The target is the MIP18 family-like domain-containing protein from Bacilli.

Target sequence: MDEALKENLIGALENVIDPELGIDIVNLGLIYDVDLNEEGTAIVTMTLTAMGCPLAGHIEADVKAALSDIPEVKDTQVNIVWSPPWSKDKMSRYAKIALGIPD

Starting binder sequence: SPELFARLKGFARFLVKYLKRHGEYDFARRIAAAHAKGNIPGYRELIEVLRELAKNEKFRRLAEAAIEATEMVIRDLQ

Structure prediction before any mutation:
């Protein structure tokens, strides 16, 4: 997958909002990997926050919807993993500032 | 410095999207427009908009951080 396409996939994922924190899953540091295979399947490897995941299915559905708008994406597979575990240190500086979390 | 411009661009991108999500479309439009000018008058306008935004506690921390980033860019251009 070329870097321009990867940037488009990441950009689309910035539209997926964690409903408890009000921050997108990219800036929360929840996305571990994004790939697109030759069949047009986007493969998203991600985690969830320990506090914010009563709605794993909801977030998964939003990921699939966000990537379905990209012409190269024919299908989306979301792999939820728990290792490495998420921590606040994985958040972008912008997300930490928005939530009032010190570095 | 390319690092200072990239940092400000990252702030502007994040803040515009964040404001839209919270229904602050006017602030988002004004911030995007001021940043897009890419010059000192535009960056001073950006600071003015961010100061107004900072009056809202929900956005104060982000606005103040963005002001600091913008001031560093202005200083670098002078």
């Amino acid at each position: 997958m070329d870097e321009a396409l990867k940037e488009n996939l990441i950009g689309a994922l910035e539209n997926v909002i964690d409903p408890e924190l009000g921050i997108d899953i990219v800036n929360l540091g929840l996305i571990y990997d994004v790939d697109l295979n030759e069949e047009g399947t986007a493969i998203v490897t991600m985690t969830l926050t320990a506090m914010g995941c009563p709605l794993a299915g909801h977030i998964e559905a939003d990921v699939k919807a966000a990537l379905s708008d990209i012409p190269e994406v024919k299908d989306t597979q979301v792999n939820i993993v728990w290792s490495p575990p998420w921590s606040k240190d994985k958040m972008s500086r912008y997300a930490k500032i928005a939530l009032g979390i010190p570095d | 410095s390319p690092e200072l411009f990239a940092r400000l661009k990252g702030f502007a991108r994040f803040l515009v999207k964040y404001l839209k999500r919270h229904g602050e479309y006017d602030f988002a439009r004004r911030i995007a427009a001021a940043h897009a000018k890419g010059n000192i008058p535009g960056y001073r306008e950006l600071i003015e908009v961010l100061r107004e935004l900072a009056k809202n506690e929900k956005f104060r921390r982000l606005a103040e951080a963005a002001i600091e980033a913008t001031e560093m860019v202005i200083r670098d251009l002078q």

Every structure described here, and every gain, loss or lack of change in binding, is computed rather than measured.

## Trial 1: Tyr18

Up, down or flat: where does predicted binding go when the binder takes the edit tyrosine 18 to glutamate? Down, by a lot. In the starting design, our first parent, Tyr18 sits on helix 1 and rests against the target's Ile23 and Ala98. With glutamate there, the binder has no reliable placement. A charged side chain is probably a poor partner for these two nonpolar residues.

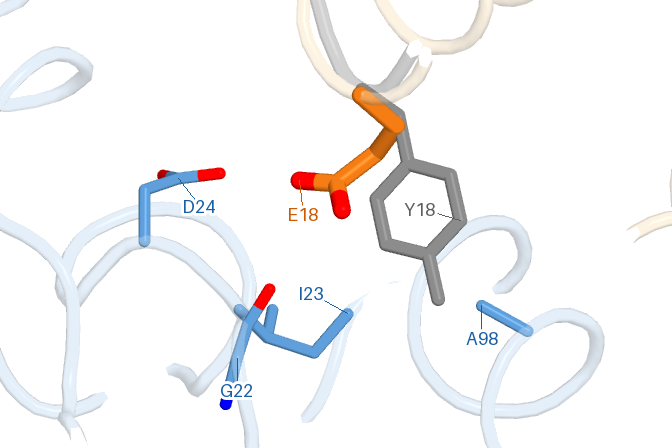
Tyrosine 18 (gray) to glutamate (orange), overlaid on the parent's pose, with the target's Gly22, Ile23, Asp24 and Ala98 in blue. Throughout, dashed lines are the polar contacts of just the one model drawn; some don't hold up in repeat predictions, and the text doesn't count them.

## Trial 2: Arg61

Is the arginine 61 to lysine variant predicted to be a stronger binder? No, it is expected to bind about as well, so the parent stays. Arg61, on helix 4, lies against the target's Gly100, while lysine keeps the positive charge and only grazes the target's Ile97. Elsewhere, the binder's Phe14 picks up the target's Ala95, its Lys17 hydrogen-bonds to the target's Gly11 backbone, and its Ala65 leaves Ile97. These shifts seem to balance out.

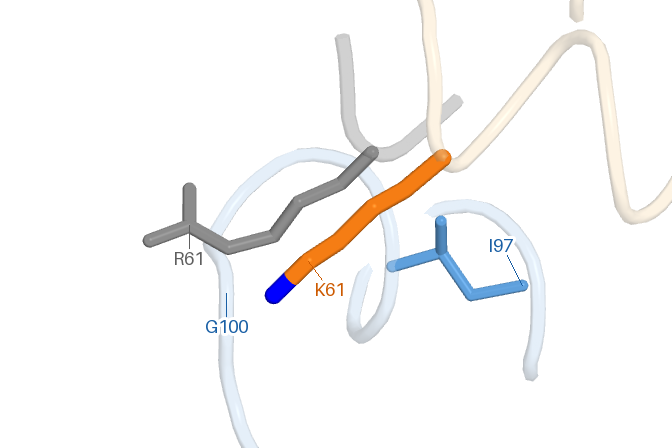
Arginine 61 to lysine, beside the target's Ile97 and Gly100.

## Trial 3: Lys17

If we change lysine 17 to glutamate, do we lose affinity? Yes, predicted affinity falls sharply. Lys17, on the binder's helix 1, forms a salt bridge with the target's Glu14, and the variant cannot be placed with any certainty. Reversing the charge would put two acidic side chains close together, so repulsion is a likely cause.

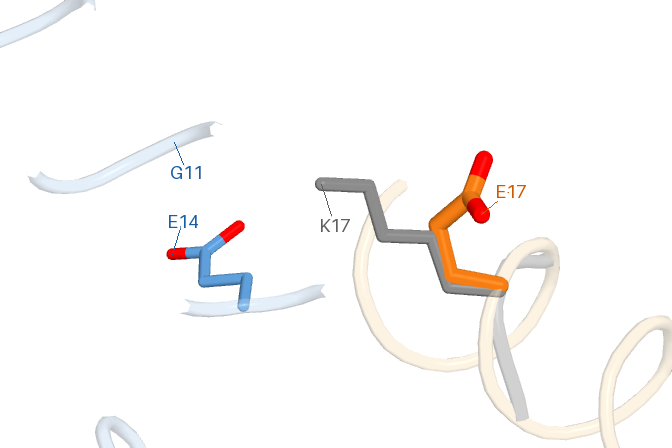
Lysine 17 to glutamate, overlaid on the parent's pose, near the target's Gly11 and Glu14.

## Trial 4: Lys17

Suppose we changed lysine 17 to glycine instead. What would happen to binding? The prediction is little change at all, and the parent is kept. Glycine gives up the salt bridge to the target's Glu14 and makes no consistent contact of its own. The bridge therefore looks dispensable, which suggests that glutamate's problem is the negative charge it brings.

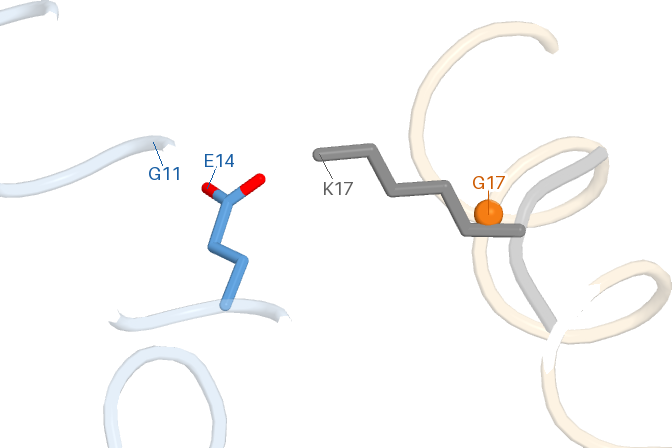
Lysine 17 to glycine, with the target's Gly11 and Glu14.

## Trial 5: Phe14

Does phenylalanine 14 to isoleucine send predicted binding up, send it down or leave it flat? Far down. The binder's Phe14 reaches from helix 1 to the target's Asn27, Tyr94 and Ala98. With isoleucine, no dependable binding arrangement emerges. Isoleucine is hydrophobic too, but its short, branched shape probably cannot cover the surface that a flat ring does.

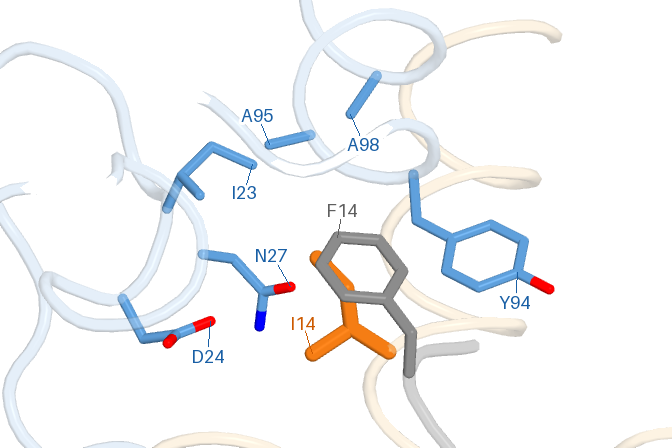
Phenylalanine 14 to isoleucine, among target residues including Asn27, Tyr94 and Ala98.

## Trial 6: Leu62

Does leucine 62 to tyrosine make a stronger binder? No, modelled binding is about the same, and the edit is not carried forward. Leu62, on helix 4, nestles against the target's Ile97 and Ala98. The variant binds in a different pose, with Tyr62 against the target's Pro19 and Leu55. A similar outcome thus doesn't show that tyrosine fits where leucine sits.

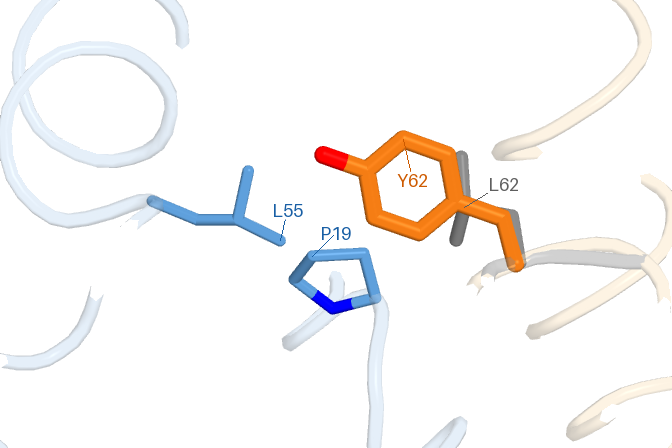
Leucine 62 to tyrosine, with the parent overlaid on the variant's pose, by the target's Pro19 and Leu55.

## Trial 7: Phe14

Does changing phenylalanine 14 to leucine cost affinity? Yes, computed affinity drops a long way. The parent's ring touches the target's Asn27, Tyr94 and Ala98, whereas the leucine variant's position is uncertain. Leucine suits a helix better than isoleucine does, so the shared loss points toward the missing ring more than toward a disturbed helix.

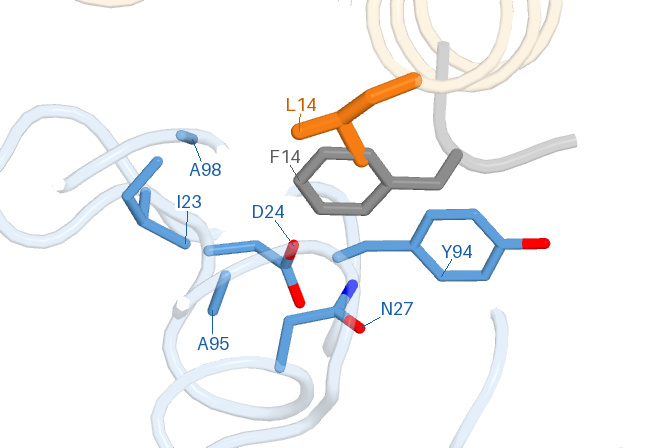
Phenylalanine 14 to leucine, with target residues including Ile23, Asn27, Tyr94 and Ala98.

## Trial 8: Arg61

What would happen to binding if we changed arginine 61 to tyrosine? It is predicted to weaken. Arg61 meets the target at Gly100, and with tyrosine the complex has no trustworthy geometry. Since lysine is tolerated, this spot may prefer a flexible, positive side chain to a rigid ring, though no salt bridge is seen that would explain a need for charge.

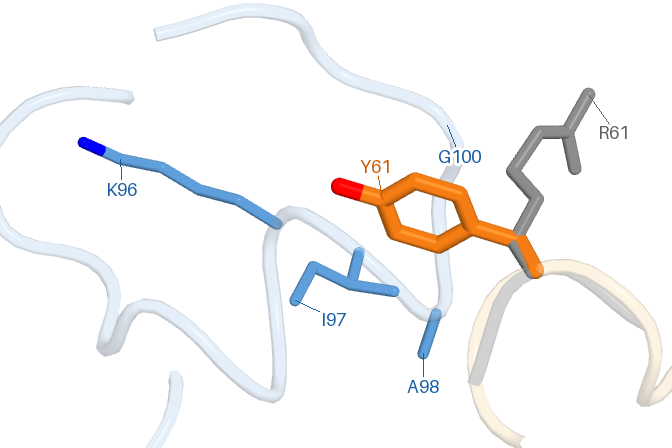
Arginine 61 to tyrosine, overlaid on the parent's pose, near the target's Lys96, Ile97, Ala98 and Gly100.

## Trial 9: Phe14

Up, down or flat: how does phenylalanine 14 to asparagine affect predicted binding? Down. A small polar amide replaces the ring that lies against the target's Asn27, Tyr94 and Ala98, and the binder finds no clear seat. Lost nonpolar surface is a plausible reason, but the contacts don't explain why asparagine costs less than leucine or isoleucine.

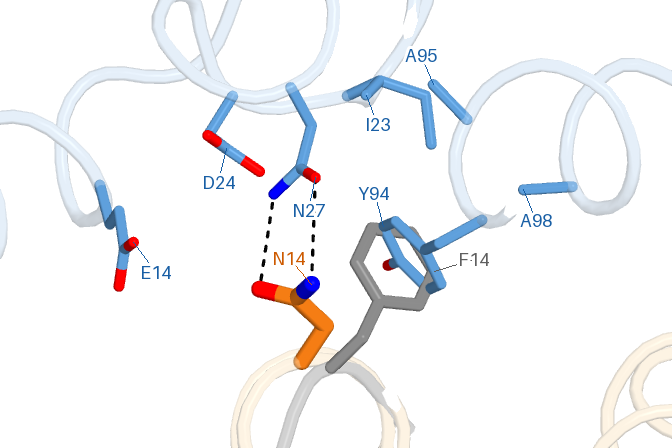
Phenylalanine 14 to asparagine, with target residues including Glu14, Asn27, Tyr94 and Ala98.

## Trial 10: Phe14

Is the phenylalanine 14 to methionine variant a stronger binder? No, it is predicted to be much weaker. Methionine is long and flexible and can often stand in for phenylalanine. Here it yields no convincing complex, which suggests that the target's Asn27, Tyr94 and Ala98 need a particular shape as well as a greasy surface.

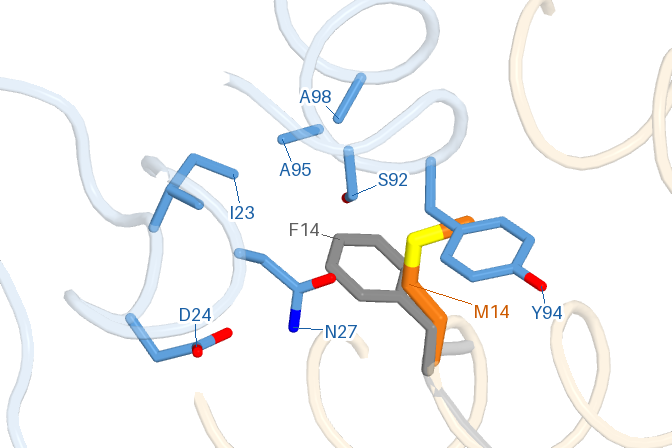
Phenylalanine 14 to methionine, overlaid on the parent's pose, among target residues including Asn27, Tyr94 and Ala98.

## Trial 11: Gly10

If we change glycine 10 to asparagine, do we lose affinity? Yes, predicted affinity falls. Gly10, on the binder's helix 1, just brushes the target's Tyr94, and the variant's placement is unresolved. Glycine has no side chain, so adding one may crowd the space that Tyr94 occupies.

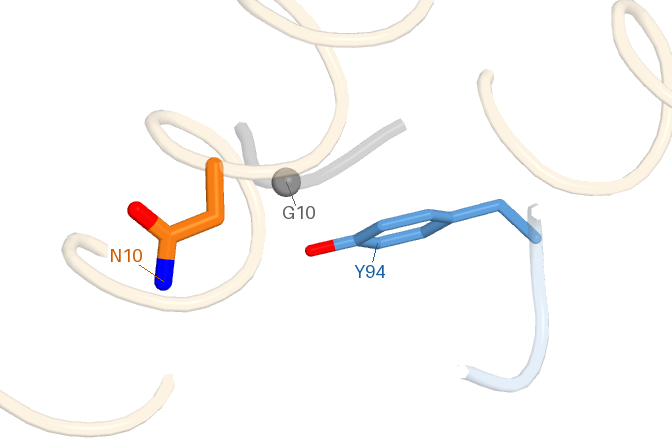
Glycine 10 to asparagine, next to the target's Tyr94.

## Trial 12: Phe11

Suppose phenylalanine 11 to alanine were introduced into the binder. What would happen to its binding? It is predicted to improve greatly, and this variant becomes the parent. Phe11, on helix 1, leans on the target's Tyr94 and Ile97, while Ala11 touches only Tyr94.

Other residues take up new contacts. The binder's Phe14 now also reaches the target's Ile23 and Ala95, and its Leu62 reaches Tyr94. Meanwhile its Arg61 and Ala65 ease away from the target's Gly100 and Ile97, respectively. The bulky ring probably keeps its neighbors from settling around Tyr94, so a residue can make contacts and still be in the way.

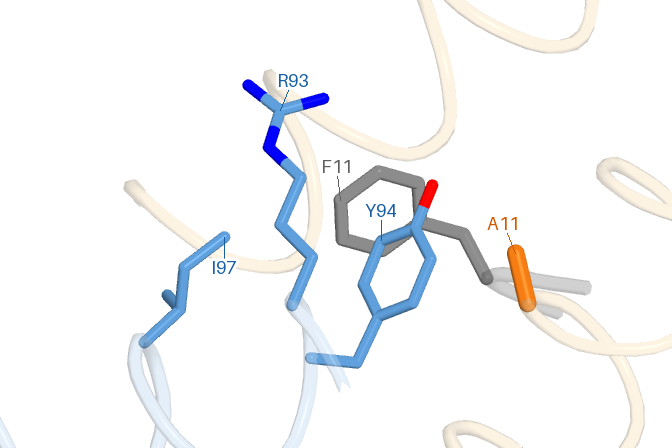
Phenylalanine 11 to alanine, with the target's Arg93, Tyr94 and Ile97.

## Trial 13: Ala66

Is predicted binding up, down or flat after alanine 66 to leucine? Flat, so the parent keeps Ala66. This helix 4 residue only skims the target's Tyr94, and leucine makes fuller contact with it. There seems to be room for the larger side chain, but the added contact brings no clear benefit.

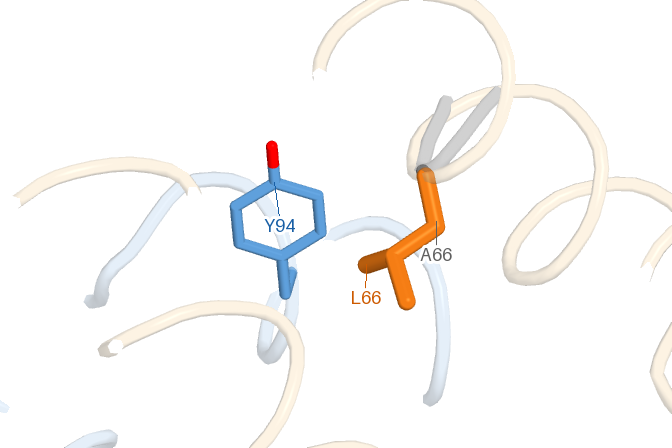
Alanine 66 to leucine, beside the target's Tyr94.

## Trial 14: Arg61

Does arginine 61 to phenylalanine give a stronger binder? No, the prediction is a far weaker one. In this parent, Arg61 has only glancing contact with the target's Ile97 and Gly100, yet the variant has no well-defined pose. Such light contacts don't explain so large a loss, though the direction matches tyrosine, the other ring tried here.

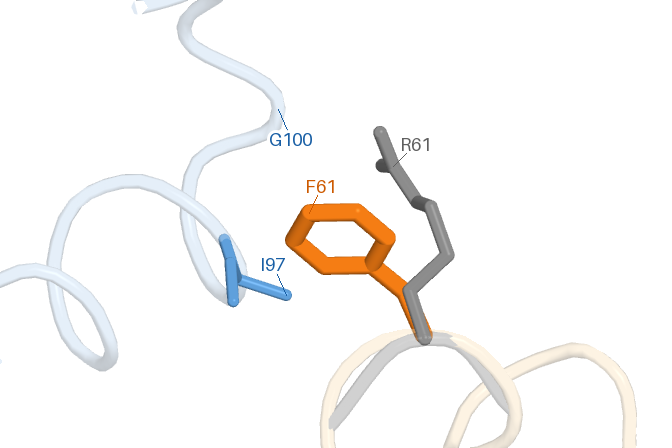
Arginine 61 to phenylalanine, overlaid on the parent's pose, near the target's Ile97 and Gly100.

## Trial 15: Ala69

If we change alanine 69 to aspartate, do we lose affinity? No, we gain a great deal of predicted affinity, and this variant, which also carries Ala11, becomes the parent. Ala69, on helix 4, hardly reaches the target's Tyr94. Asp69 hydrogen-bonds to that tyrosine and forms a salt bridge with the target's Arg93.

The binder's Ala65 and Ala66 also gain backbone hydrogen bonds to Tyr94, and Ala66 now sits snugly against it. A carboxylate suits both a positive arginine and a tyrosine hydroxyl, so it probably helps anchor this stretch of helix 4.

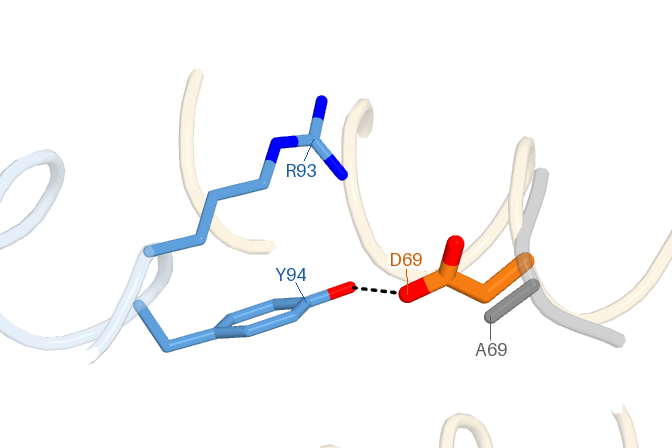
Alanine 69 to aspartate, with the target's Arg93 and Tyr94.

## Trial 16: Tyr18

Suppose we changed tyrosine 18 to leucine. How would binding respond? It is expected to weaken. Tyr18 covers the target's Ile23 and Ala98, whereas Leu18 makes only faint contact with the target's Gly22. A new salt bridge between the binder's Arg13 and the target's Glu7 doesn't make up the difference. Leucine is nonpolar but probably too short to span this patch.

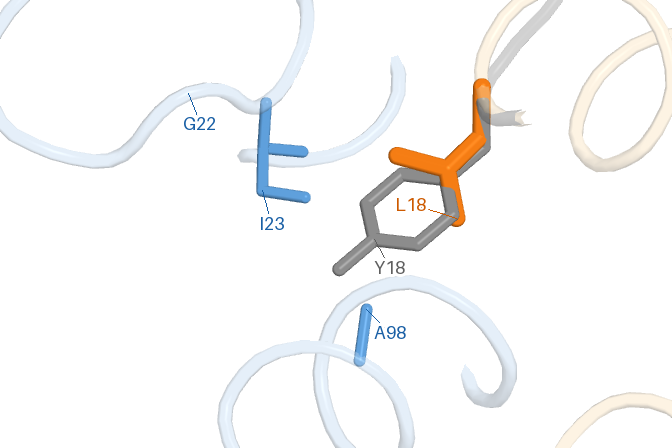
Tyrosine 18 to leucine, by the target's Gly22, Ile23 and Ala98.

## Trial 17: Ala11

Up, down or flat: what does alanine 11 to valine do to predicted binding? Down, steeply. Valine still touches the target's Tyr94, but the binder's Ala65 loses both its packing and its backbone hydrogen bond with that residue. The binder's Lys17 also loses a hydrogen bond to the target's Asn15, while its Arg7 gains contact with the target's Arg93. As with phenylalanine, extra bulk at position 11 seems to disturb the fit around Tyr94.

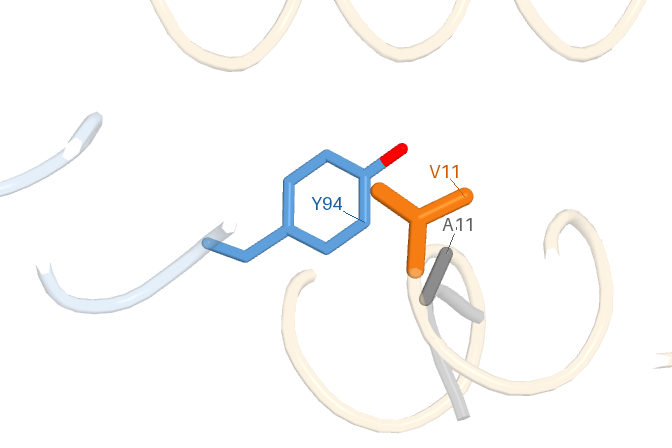
Alanine 11 to valine, next to the target's Tyr94.

## Trial 18: Phe14

Is the phenylalanine 14 to histidine variant a stronger binder? No, it is computed to be far weaker. In the parent, Phe14 is surrounded by the target's Ile23, Asn27, Tyr94, Ala95 and Ala98. With histidine, where the binder sits is left in doubt. A ring alone is apparently not enough, and this smaller, more polar one is likely a poor match for a largely nonpolar site.

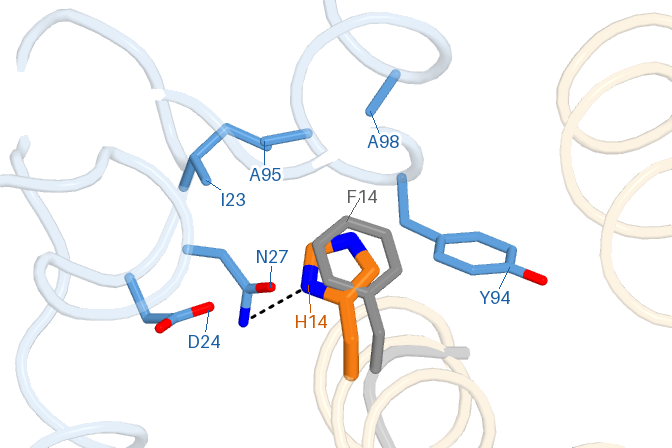
Phenylalanine 14 to histidine, among the target's Ile23, Asp24, Asn27, Tyr94, Ala95 and Ala98.

## What the predictions favor

The best design is the one from trial 15. It combines phenylalanine 11 to alanine with alanine 69 to aspartate, has a confidently modelled interface, and is predicted to bind far better than the starting design.

Final binder sequence: SPELFARLKGAARFLVKYLKRHGEYDFARRIAAAHAKGNIPGYRELIEVLRELAKNEKFRRLAEAAIEDTEMVIRDLQ

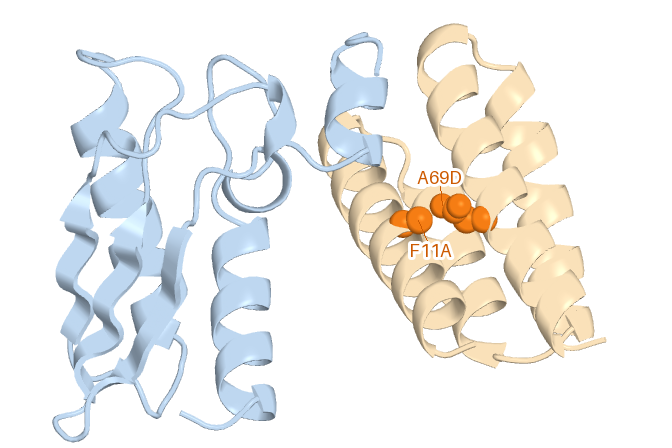
The whole final complex, with the target in pale blue, the binder in pale orange, and the side chains of the binder's Ala11 and Asp69 as orange spheres.

The predictions favor a binder whose helices 1 and 4 fit closely around the target's Tyr94 and cover the nonpolar surface beside it. Binder position 14 wants phenylalanine, which beats every replacement tried. Position 18 does best with tyrosine, reaching the target's Ile23 and Ala98. Leu62 adds contact with the target's Tyr94, Ile97 and Ala98, and aspartate at position 69 supplies a polar partner for the target's Arg93 and Tyr94.

Small residues matter too: glycine is favored at binder position 10 and alanine at 11, although position 66 tolerates leucine in the parent tested. In the final model, the binder's Arg13 and Lys17 pair with the target's Glu14, its Glu68 pairs with the target's Arg93, and its Arg21 meets the target's Ile17 and Gly22. Of these binder residues only Lys17 is tested, and its salt bridge appears optional.

The predictions argue against added bulk at binder positions 10 and 11, negative charge at 17 or 18, and trading away the side chains of Phe14 or Tyr18. At position 61, they favor arginine or lysine over an aromatic ring.